Q: The target is a DUF413 domain-containing protein from Gammaproteobacteria: MSETAFRQGKKRFFDTKKFPRGFAKSGDFTLAEEDILTRYGDTMLGLESGELQPENADEEHFLKVLANPELAENKLEKAWFVVGVIFNAIRLV

The starting antibody Fv, numbered sequentially along its heavy (HC) and light (LC) chains, is: VH: EVQLVESGGGLVQPDGSLRLSCAVSGYIITSNDNFNWIRQTPGKGLEWVASVYVDDYTNYNPSVKGRITISRDGSKNTFYLQMNSLRAEDTAVYYCAKTSILYLLFWLDVWGQGTLVTVSS VL: DIQLTQSPSSLSASVGDRVTITCRASKSISEYGYNNLNWYQQKPGRAPKLLIYAVDELQSGVPSRFSGSGSGTHFTLTISSLQPEDFATYYCQQYPYGTWTFGQGTKVEIK

A: Every structure here is computed rather than measured, as is every gain, loss or lack of effect.

Q: What does the first step, HC p.Tyr103His + HC p.Leu105Arg + LC p.Asp56Glu, do?

A: It is predicted to weaken binding. In CDR-H3, HC Tyr103 hydrogen-bonds to target Asp15 and rests against Trp80, Val83 and Phe87, while HC Leu105 meets target Phe87 and Asn88. LC Asp56 pairs with target Arg91. The variant cannot be placed reliably, but more polar side chains may suit that hydrophobic patch poorly.

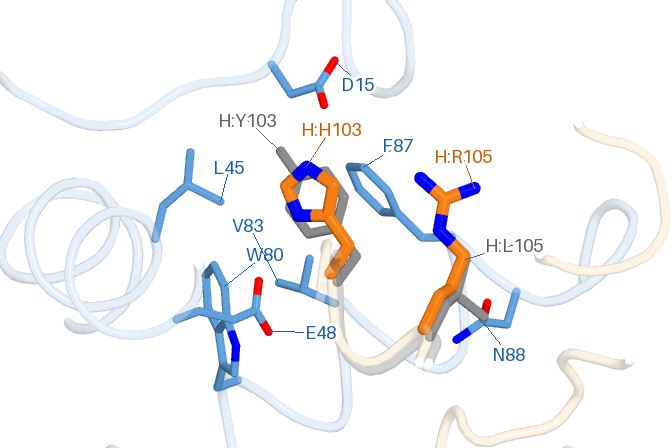
HC p.Tyr103His + HC p.Leu105Arg near target Asp15, Trp80 and Phe87, with old side chains gray, new ones orange and target residues blue. Only one of the repeated predictions is pictured each time, with dashes for its possible hydrogen bonds; only those that persist from model to model count as bonds in the text.

Q: And HC p.Val54Asp + LC p.Asn35Ser?

A: This is predicted to be very harmful. HC Val54 in CDR-H2 lies against target Leu63 and Lys64, and LC Asn35 in CDR-L1 against target Asn88 and Leu92. The new arrangement is uncertain, though aspartate plausibly removes hydrophobic contact and adds negative charge near target Glu60.

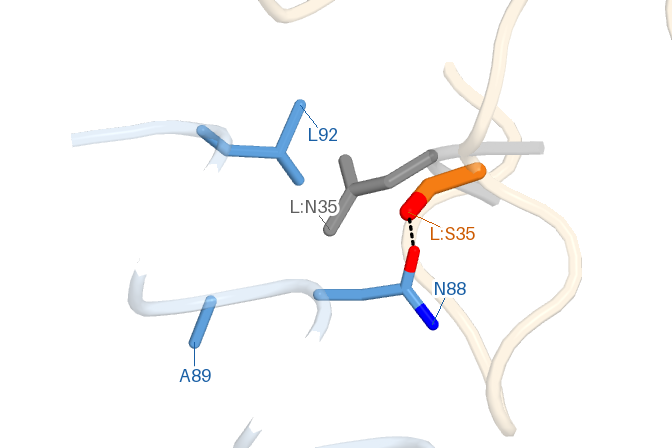
LC p.Asn35Ser with target Asn88, Ala89 and Leu92.

Q: What about HC p.Tyr53Ile + HC p.Leu105Ser + LC p.Asn36Leu?

A: Binding is predicted to weaken sharply. HC Tyr53 covers target Ala67, HC Leu105 contacts target Phe87, and LC Asn36 only grazes target Asn88. Shrinking the two HC side chains may cost buried surface, but no dependable complex emerges to show it.

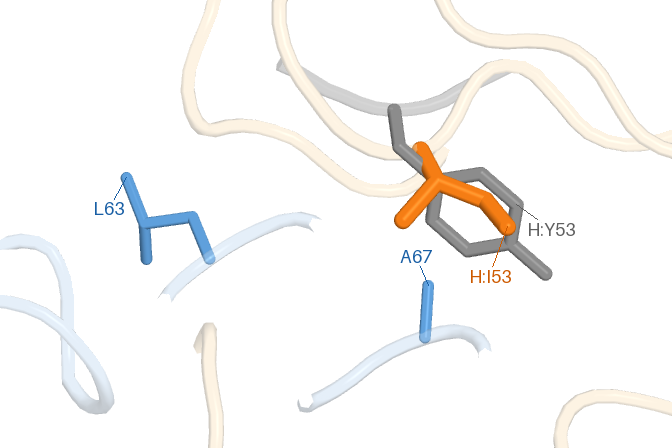
HC p.Tyr53Ile, overlaid on the earlier pose, with target Leu63 and Ala67.

Q: How does HC p.Tyr103Val + LC p.Tyr32Ile + LC p.Asp56Ser fare?

A: It is predicted to be highly damaging, with the binder's position left unresolved. Valine lacks the ring and hydroxyl that HC Tyr103 presents to target Trp80 and Asp15. Serine cannot keep LC Asp56's salt bridge, and LC Tyr32 has no lasting contact to lose.

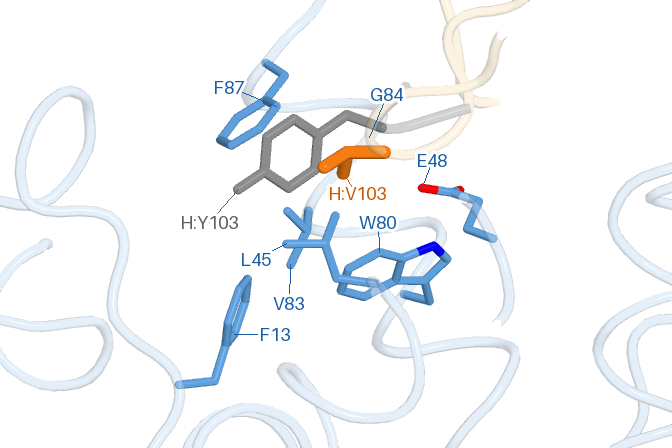
HC p.Tyr103Val among target Phe13, Trp80, Val83 and Phe87.

Q: What happens with HC p.Ser100Pro + HC p.Leu105Tyr?

A: The pair is predicted to weaken binding greatly, and yields no trustworthy placement. HC Ser100 makes no consistent contact, but proline could distort CDR-H3. Tyrosine may also be too bulky for HC Leu105's place beside target Phe87.

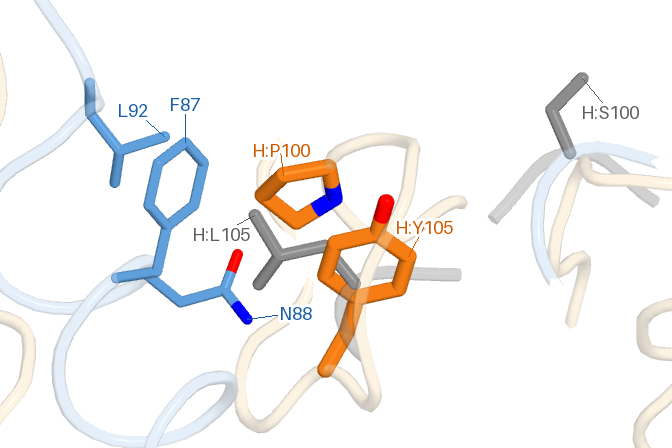
HC p.Leu105Tyr + HC p.Ser100Pro with target Phe87, Asn88 and Leu92.

Q: And HC p.Leu104Arg + LC p.Tyr95Phe?

A: Together they are predicted to be very harmful. HC Leu104 nestles against target Trp80 and Phe81, whereas LC Tyr95 in CDR-L3 merely brushes target Ala67. The variant's geometry is unclear, but burying a charge in that hydrophobic site is a likely cost.

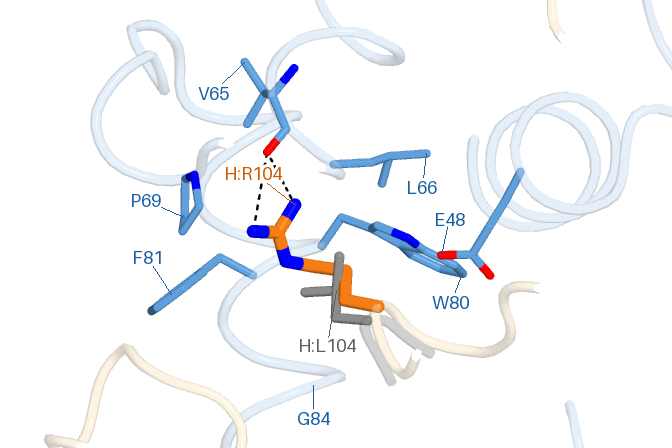
HC p.Leu104Arg among target Val65, Leu66, Trp80 and Phe81.

Q: What follows from HC p.Leu102Pro + LC p.Asn35Thr?

A: Binding is predicted to weaken severely, and no reliable complex forms. HC Leu102 only skims target Leu45 and Glu48, but proline could bend the neighboring backbone that hydrogen-bonds to Glu48. Branched threonine may also fit less well than LC Asn35 against target Asn88.

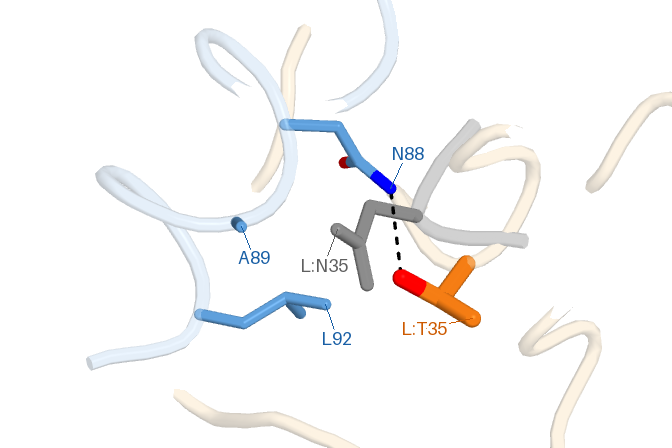
LC p.Asn35Thr beside target Asn88, Ala89 and Leu92.

Q: How about HC p.Val54Trp + HC p.Asp55Pro + HC p.Leu102Arg?

A: This is predicted to strengthen binding greatly and becomes the working design. HC Trp54 keeps valine's contacts with target Leu63 and Lys64 and extends to Pro54 and Glu60. HC Pro55 makes no lasting contact but removes a negative charge near target Glu60. HC Arg102 forms a salt bridge with target Asp15 and leans on Leu45.

Elsewhere, HC Tyr103 reaches target Phe13, and LC Glu57 pairs with target Lys17 and Lys18. Broader contact and better-matched charges probably both help, though no substitution is isolated.

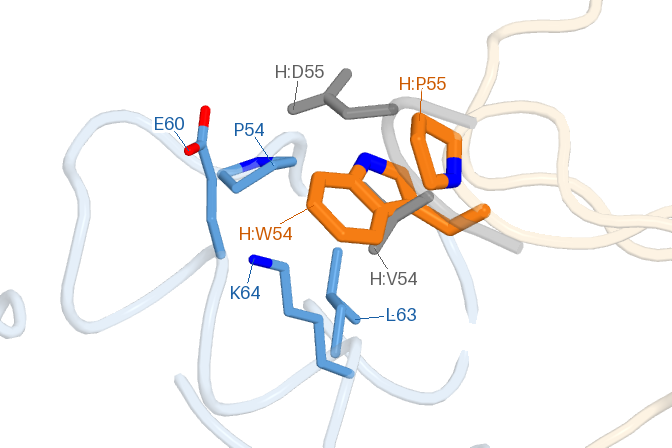
HC p.Val54Trp + HC p.Asp55Pro with target Pro54, Glu60, Leu63 and Lys64.

Q: On that background, what does HC p.Tyr103Arg + LC p.Tyr32Phe do?

A: It is predicted to be highly damaging, leaving the binding mode uncertain. Arginine has length but presumably cannot replace HC Tyr103's ring among target Phe13, Trp80, Val83 and Phe87. LC Tyr32, now against target Pro69, loses only its hydroxyl.

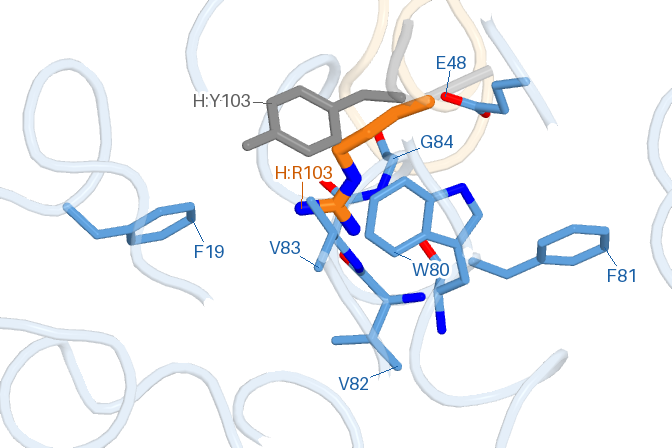
HC p.Tyr103Arg, overlaid on the earlier pose, with target Glu48, Trp80 and Val83.

Q: And HC p.Leu104Pro + HC p.Leu105Ala?

A: These are predicted to weaken binding drastically. The leucines cover target Trp80, Phe81 and Phe87, and HC Leu104's backbone hydrogen-bonds to target Glu48. The variant has no convincing placement, but proline lacks the amide hydrogen for that bond, and both replacements offer less hydrophobic surface.

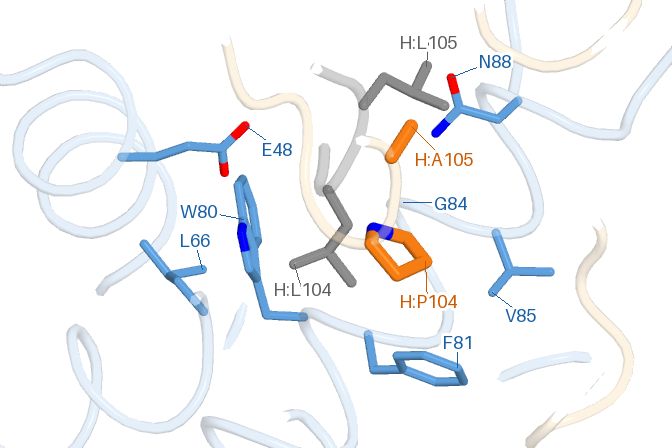
HC p.Leu104Pro + HC p.Leu105Ala with target Glu48, Trp80 and Phe81.

Q: What about LC p.Tyr34Arg + LC p.Tyr97Asn?

A: The pair is predicted to be advantageous and is carried forward. LC position 34 trades target Asn88 for Pro69 and Phe81, probably using arginine's long aliphatic stem. LC position 97 gives up target Asn68 and Pro69, including a hydrogen bond to Asn68, and just grazes Glu70.

HC Ile101 and HC Leu104 gain target Leu66 and Val65, respectively, and HC Asn32 gains a hydrogen bond to target Gln53 while leaving Leu63. HC Tyr103 sits less closely against target Asp15. Better overall seating may explain the gain.

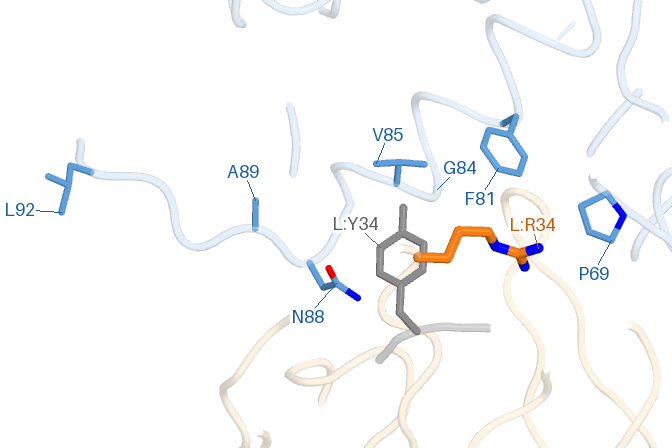
LC p.Tyr34Arg with target Pro69, Phe81 and Asn88.

Q: How does LC p.Tyr32Arg + LC p.Arg34Lys compare?

A: It is predicted to be tolerated, with essentially no change, so the working design stays. Both positions keep contact with target Phe81, and LC Lys34 swaps target Pro69 for Gly84 and Val85. HC Asn32 loses its bond to target Gln53. Long side chains seem able to share this surface in several ways.

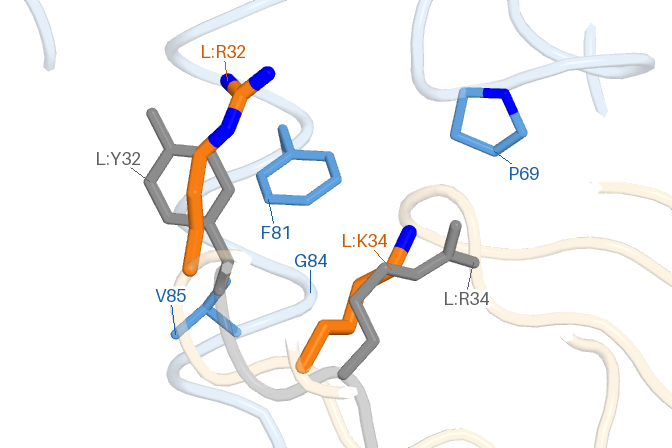
LC p.Arg34Lys + LC p.Tyr32Arg with target Pro69, Phe81 and Val85.

Q: And HC p.Ser31Gly + LC p.Asn35Gly?

A: This is predicted to be very harmful. HC position 31 skims target Gln53 either way, but LC position 35 loses its backbone hydrogen bond to target Asn88. The binder shifts, and CDR-H3 loses target Val65 and Leu66. Glycine keeps the backbone atoms, so loosened loops are a plausible cause.

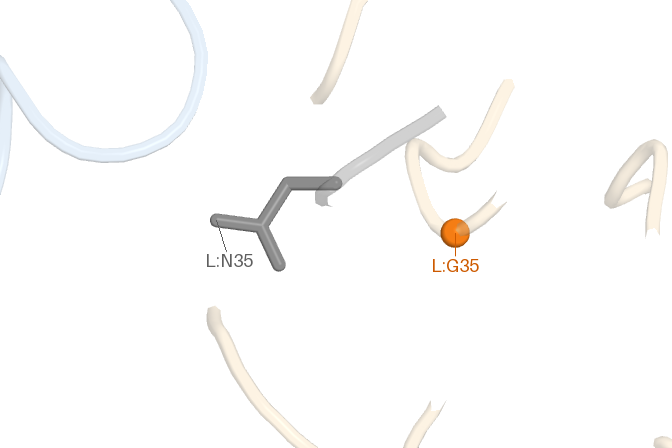
LC p.Asn35Gly, with the old binder overlaid on the new pose and no target residue close enough to draw.

Q: What comes of HC p.Asn32Tyr + HC p.Tyr53Thr + LC p.Arg34Lys?

A: Binding is predicted to weaken markedly. HC Asn32 hydrogen-bonds to target Gln53 and the backbone of Leu47 and Leu52. Tyrosine instead meets target Pro54 and Leu63 and bonds to Glu60. HC Thr53 loses target Ala67, and LC Lys34 only brushes target Leu92.

The binder moves, pulling HC Trp54 off target Pro54 and CDR-H3 off Val65 and Leu66. Since LC Lys34 appeared in a neutral step, the HC substitutions are the likelier cause.

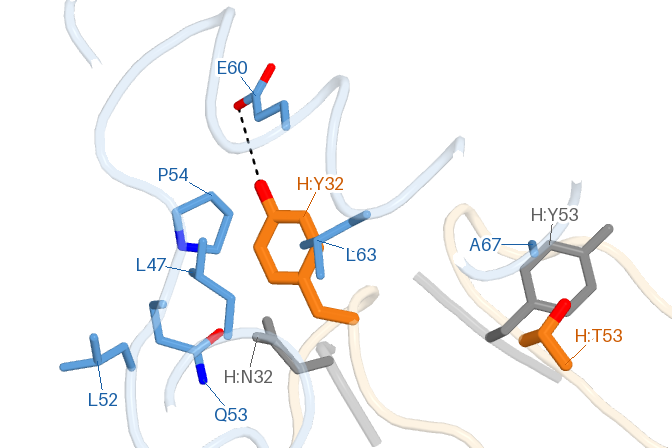
HC p.Asn32Tyr + HC p.Tyr53Thr with target Leu52, Gln53, Glu60 and Ala67.

Q: What about HC p.Tyr103Ser + LC p.Val55Ser?

A: It is predicted to be severely damaging, with no credible placement. Serine is probably too short to fill HC Tyr103's aromatic site or reach target Asp15. LC Val55's contact with target Asn88 may suffer too.

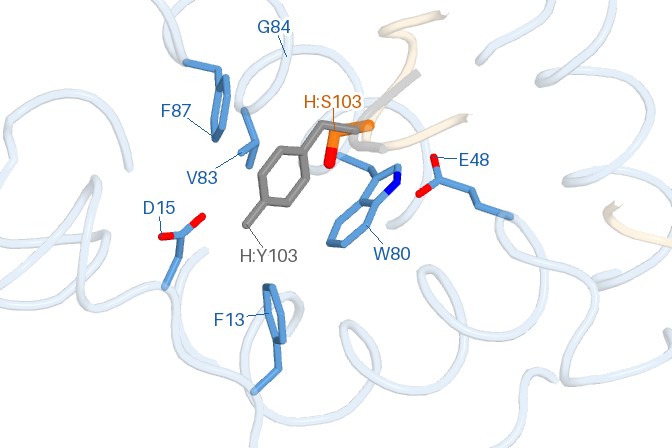
HC p.Tyr103Ser, overlaid on the earlier pose, with target Phe13, Asp15, Trp80 and Phe87.

Q: And HC p.Phe106Ile + LC p.Asp56Ser?

A: This is predicted to be helpful and becomes the working design. HC Ile106 keeps target Pro69 but loses Leu66, while LC Ser56 gives up a salt bridge to target Lys18 and contact with Asn88. Those losses do not explain the gain. However, HC Leu104 now reaches target Phe62 and Pro69, and LC Tyr32 meets target Glu70, so the smaller residues may let their neighbors settle closer.

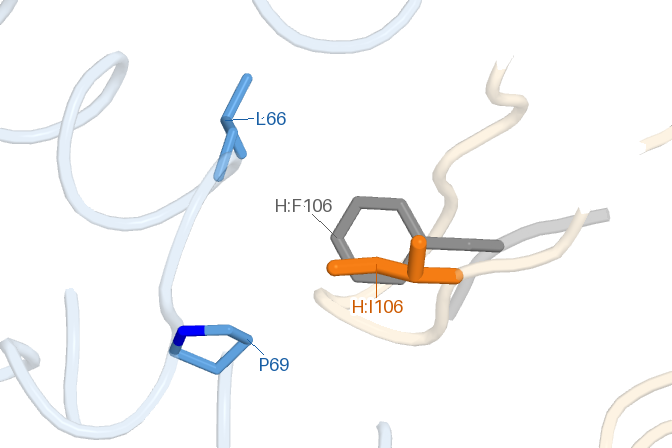
HC p.Phe106Ile with target Leu66 and Pro69.

Q: What does HC p.Leu104Gly + LC p.Ser56Asp + LC p.Asn97Tyr do?

A: It is predicted to weaken binding. HC Gly104 keeps the backbone bond to target Glu48 but vacates the pocket formed by Phe62, Val65, Leu66, Pro69, Trp80 and Phe81. LC Tyr97 loses target Glu70, and nearby contacts with Pro69 and Phe81 lapse. LC Asp56's salt bridge to target Arg91 apparently cannot compensate.

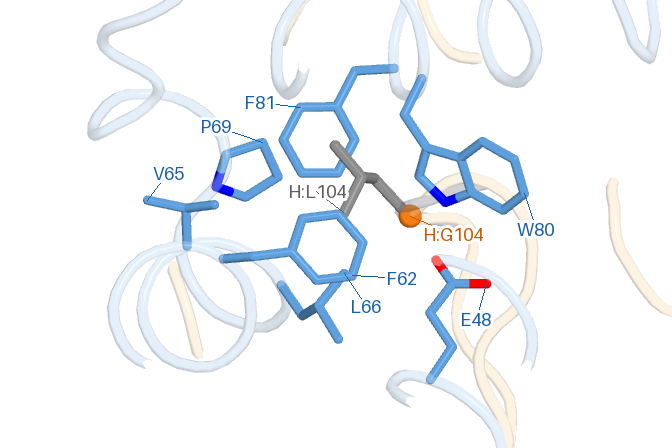
HC p.Leu104Gly among target Glu48, Phe62, Leu66, Trp80 and Phe81.

Q: And LC p.Ser56Asp + LC p.Pro96Ser + LC p.Asn97Tyr?

A: This is predicted to be very harmful. LC Asp56 pairs with target Arg91, LC Tyr97 retains target Glu70, and LC position 96 makes no lasting contact before or after. The contacts do not explain the loss, though removing proline may relax CDR-L3.

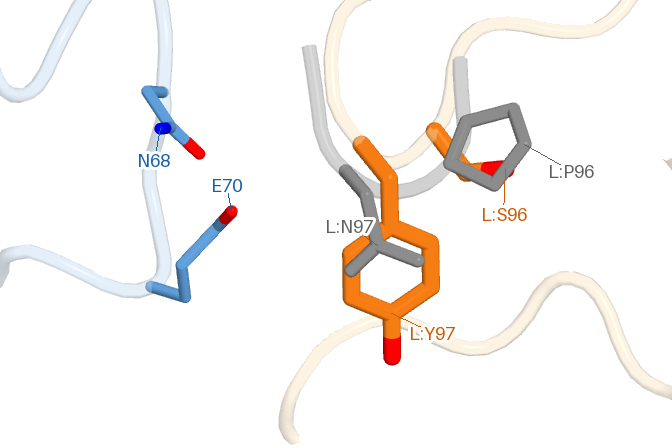
LC p.Asn97Tyr + LC p.Pro96Ser with target Asn68 and Glu70.

Q: Which design is best overall?

A: The one combining HC p.Val54Trp + HC p.Asp55Pro + HC p.Leu102Arg + HC p.Phe106Ile + LC p.Tyr34Arg + LC p.Asp56Ser + LC p.Tyr97Asn. It is predicted to bind far more strongly than the start, with a confidently modelled interface.

Its sequence is: VH: EVQLVESGGGLVQPDGSLRLSCAVSGYIITSNDNFNWIRQTPGKGLEWVASVYWPDYTNYNPSVKGRITISRDGSKNTFYLQMNSLRAEDTAVYYCAKTSIRYLLIWLDVWGQGTLVTVSS VL: DIQLTQSPSSLSASVGDRVTITCRASKSISEYGRNNLNWYQQKPGRAPKLLIYAVSELQSGVPSRFSGSGSGTHFTLTISSLQPEDFATYYCQQYPNGTWTFGQGTKVEIK

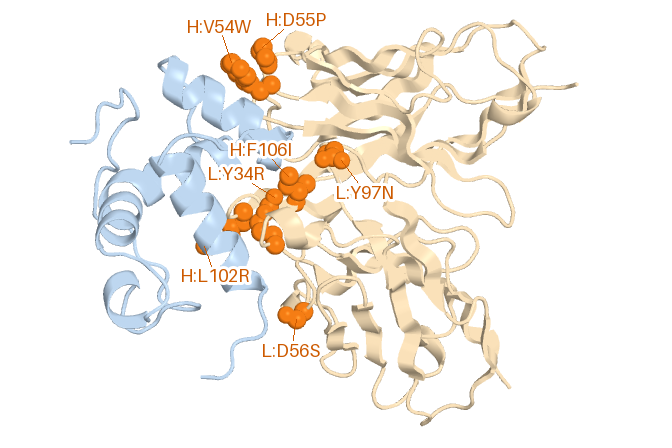
The final complex, with the target pale blue, the binder pale orange and side chains differing from the start as orange spheres.

Q: What does this target want from a binder?

A: The predictions favor a hydrophobic CDR-H3 tip whose backbone bonds to target Glu48. HC Tyr103 supplies a ring for the target's aromatic patch and a hydroxyl for Asp15, HC Leu104 fills the pocket by target Trp80 and Phe81, and HC Leu105 covers target Phe87.

Around that core, they favor a broad ring at HC 54 over target Leu63, an uncharged HC 55, and compact, polar HC Asn32 against the target's Leu52–Gln53 loop. A long side chain suits LC 34 near target Phe81, while LC Asn35 holds target Asn88 and LC Glu57 pairs with target Lys18. Salt bridges from LC 56 appear dispensable, and HC Arg102's is not evident in the final model.

The predictions disfavor shrinking or charging HC 103–105, putting proline in CDR-H3, and placing acidic residues near target Glu60. Because substitutions always come in groups, these individual preferences remain inferences.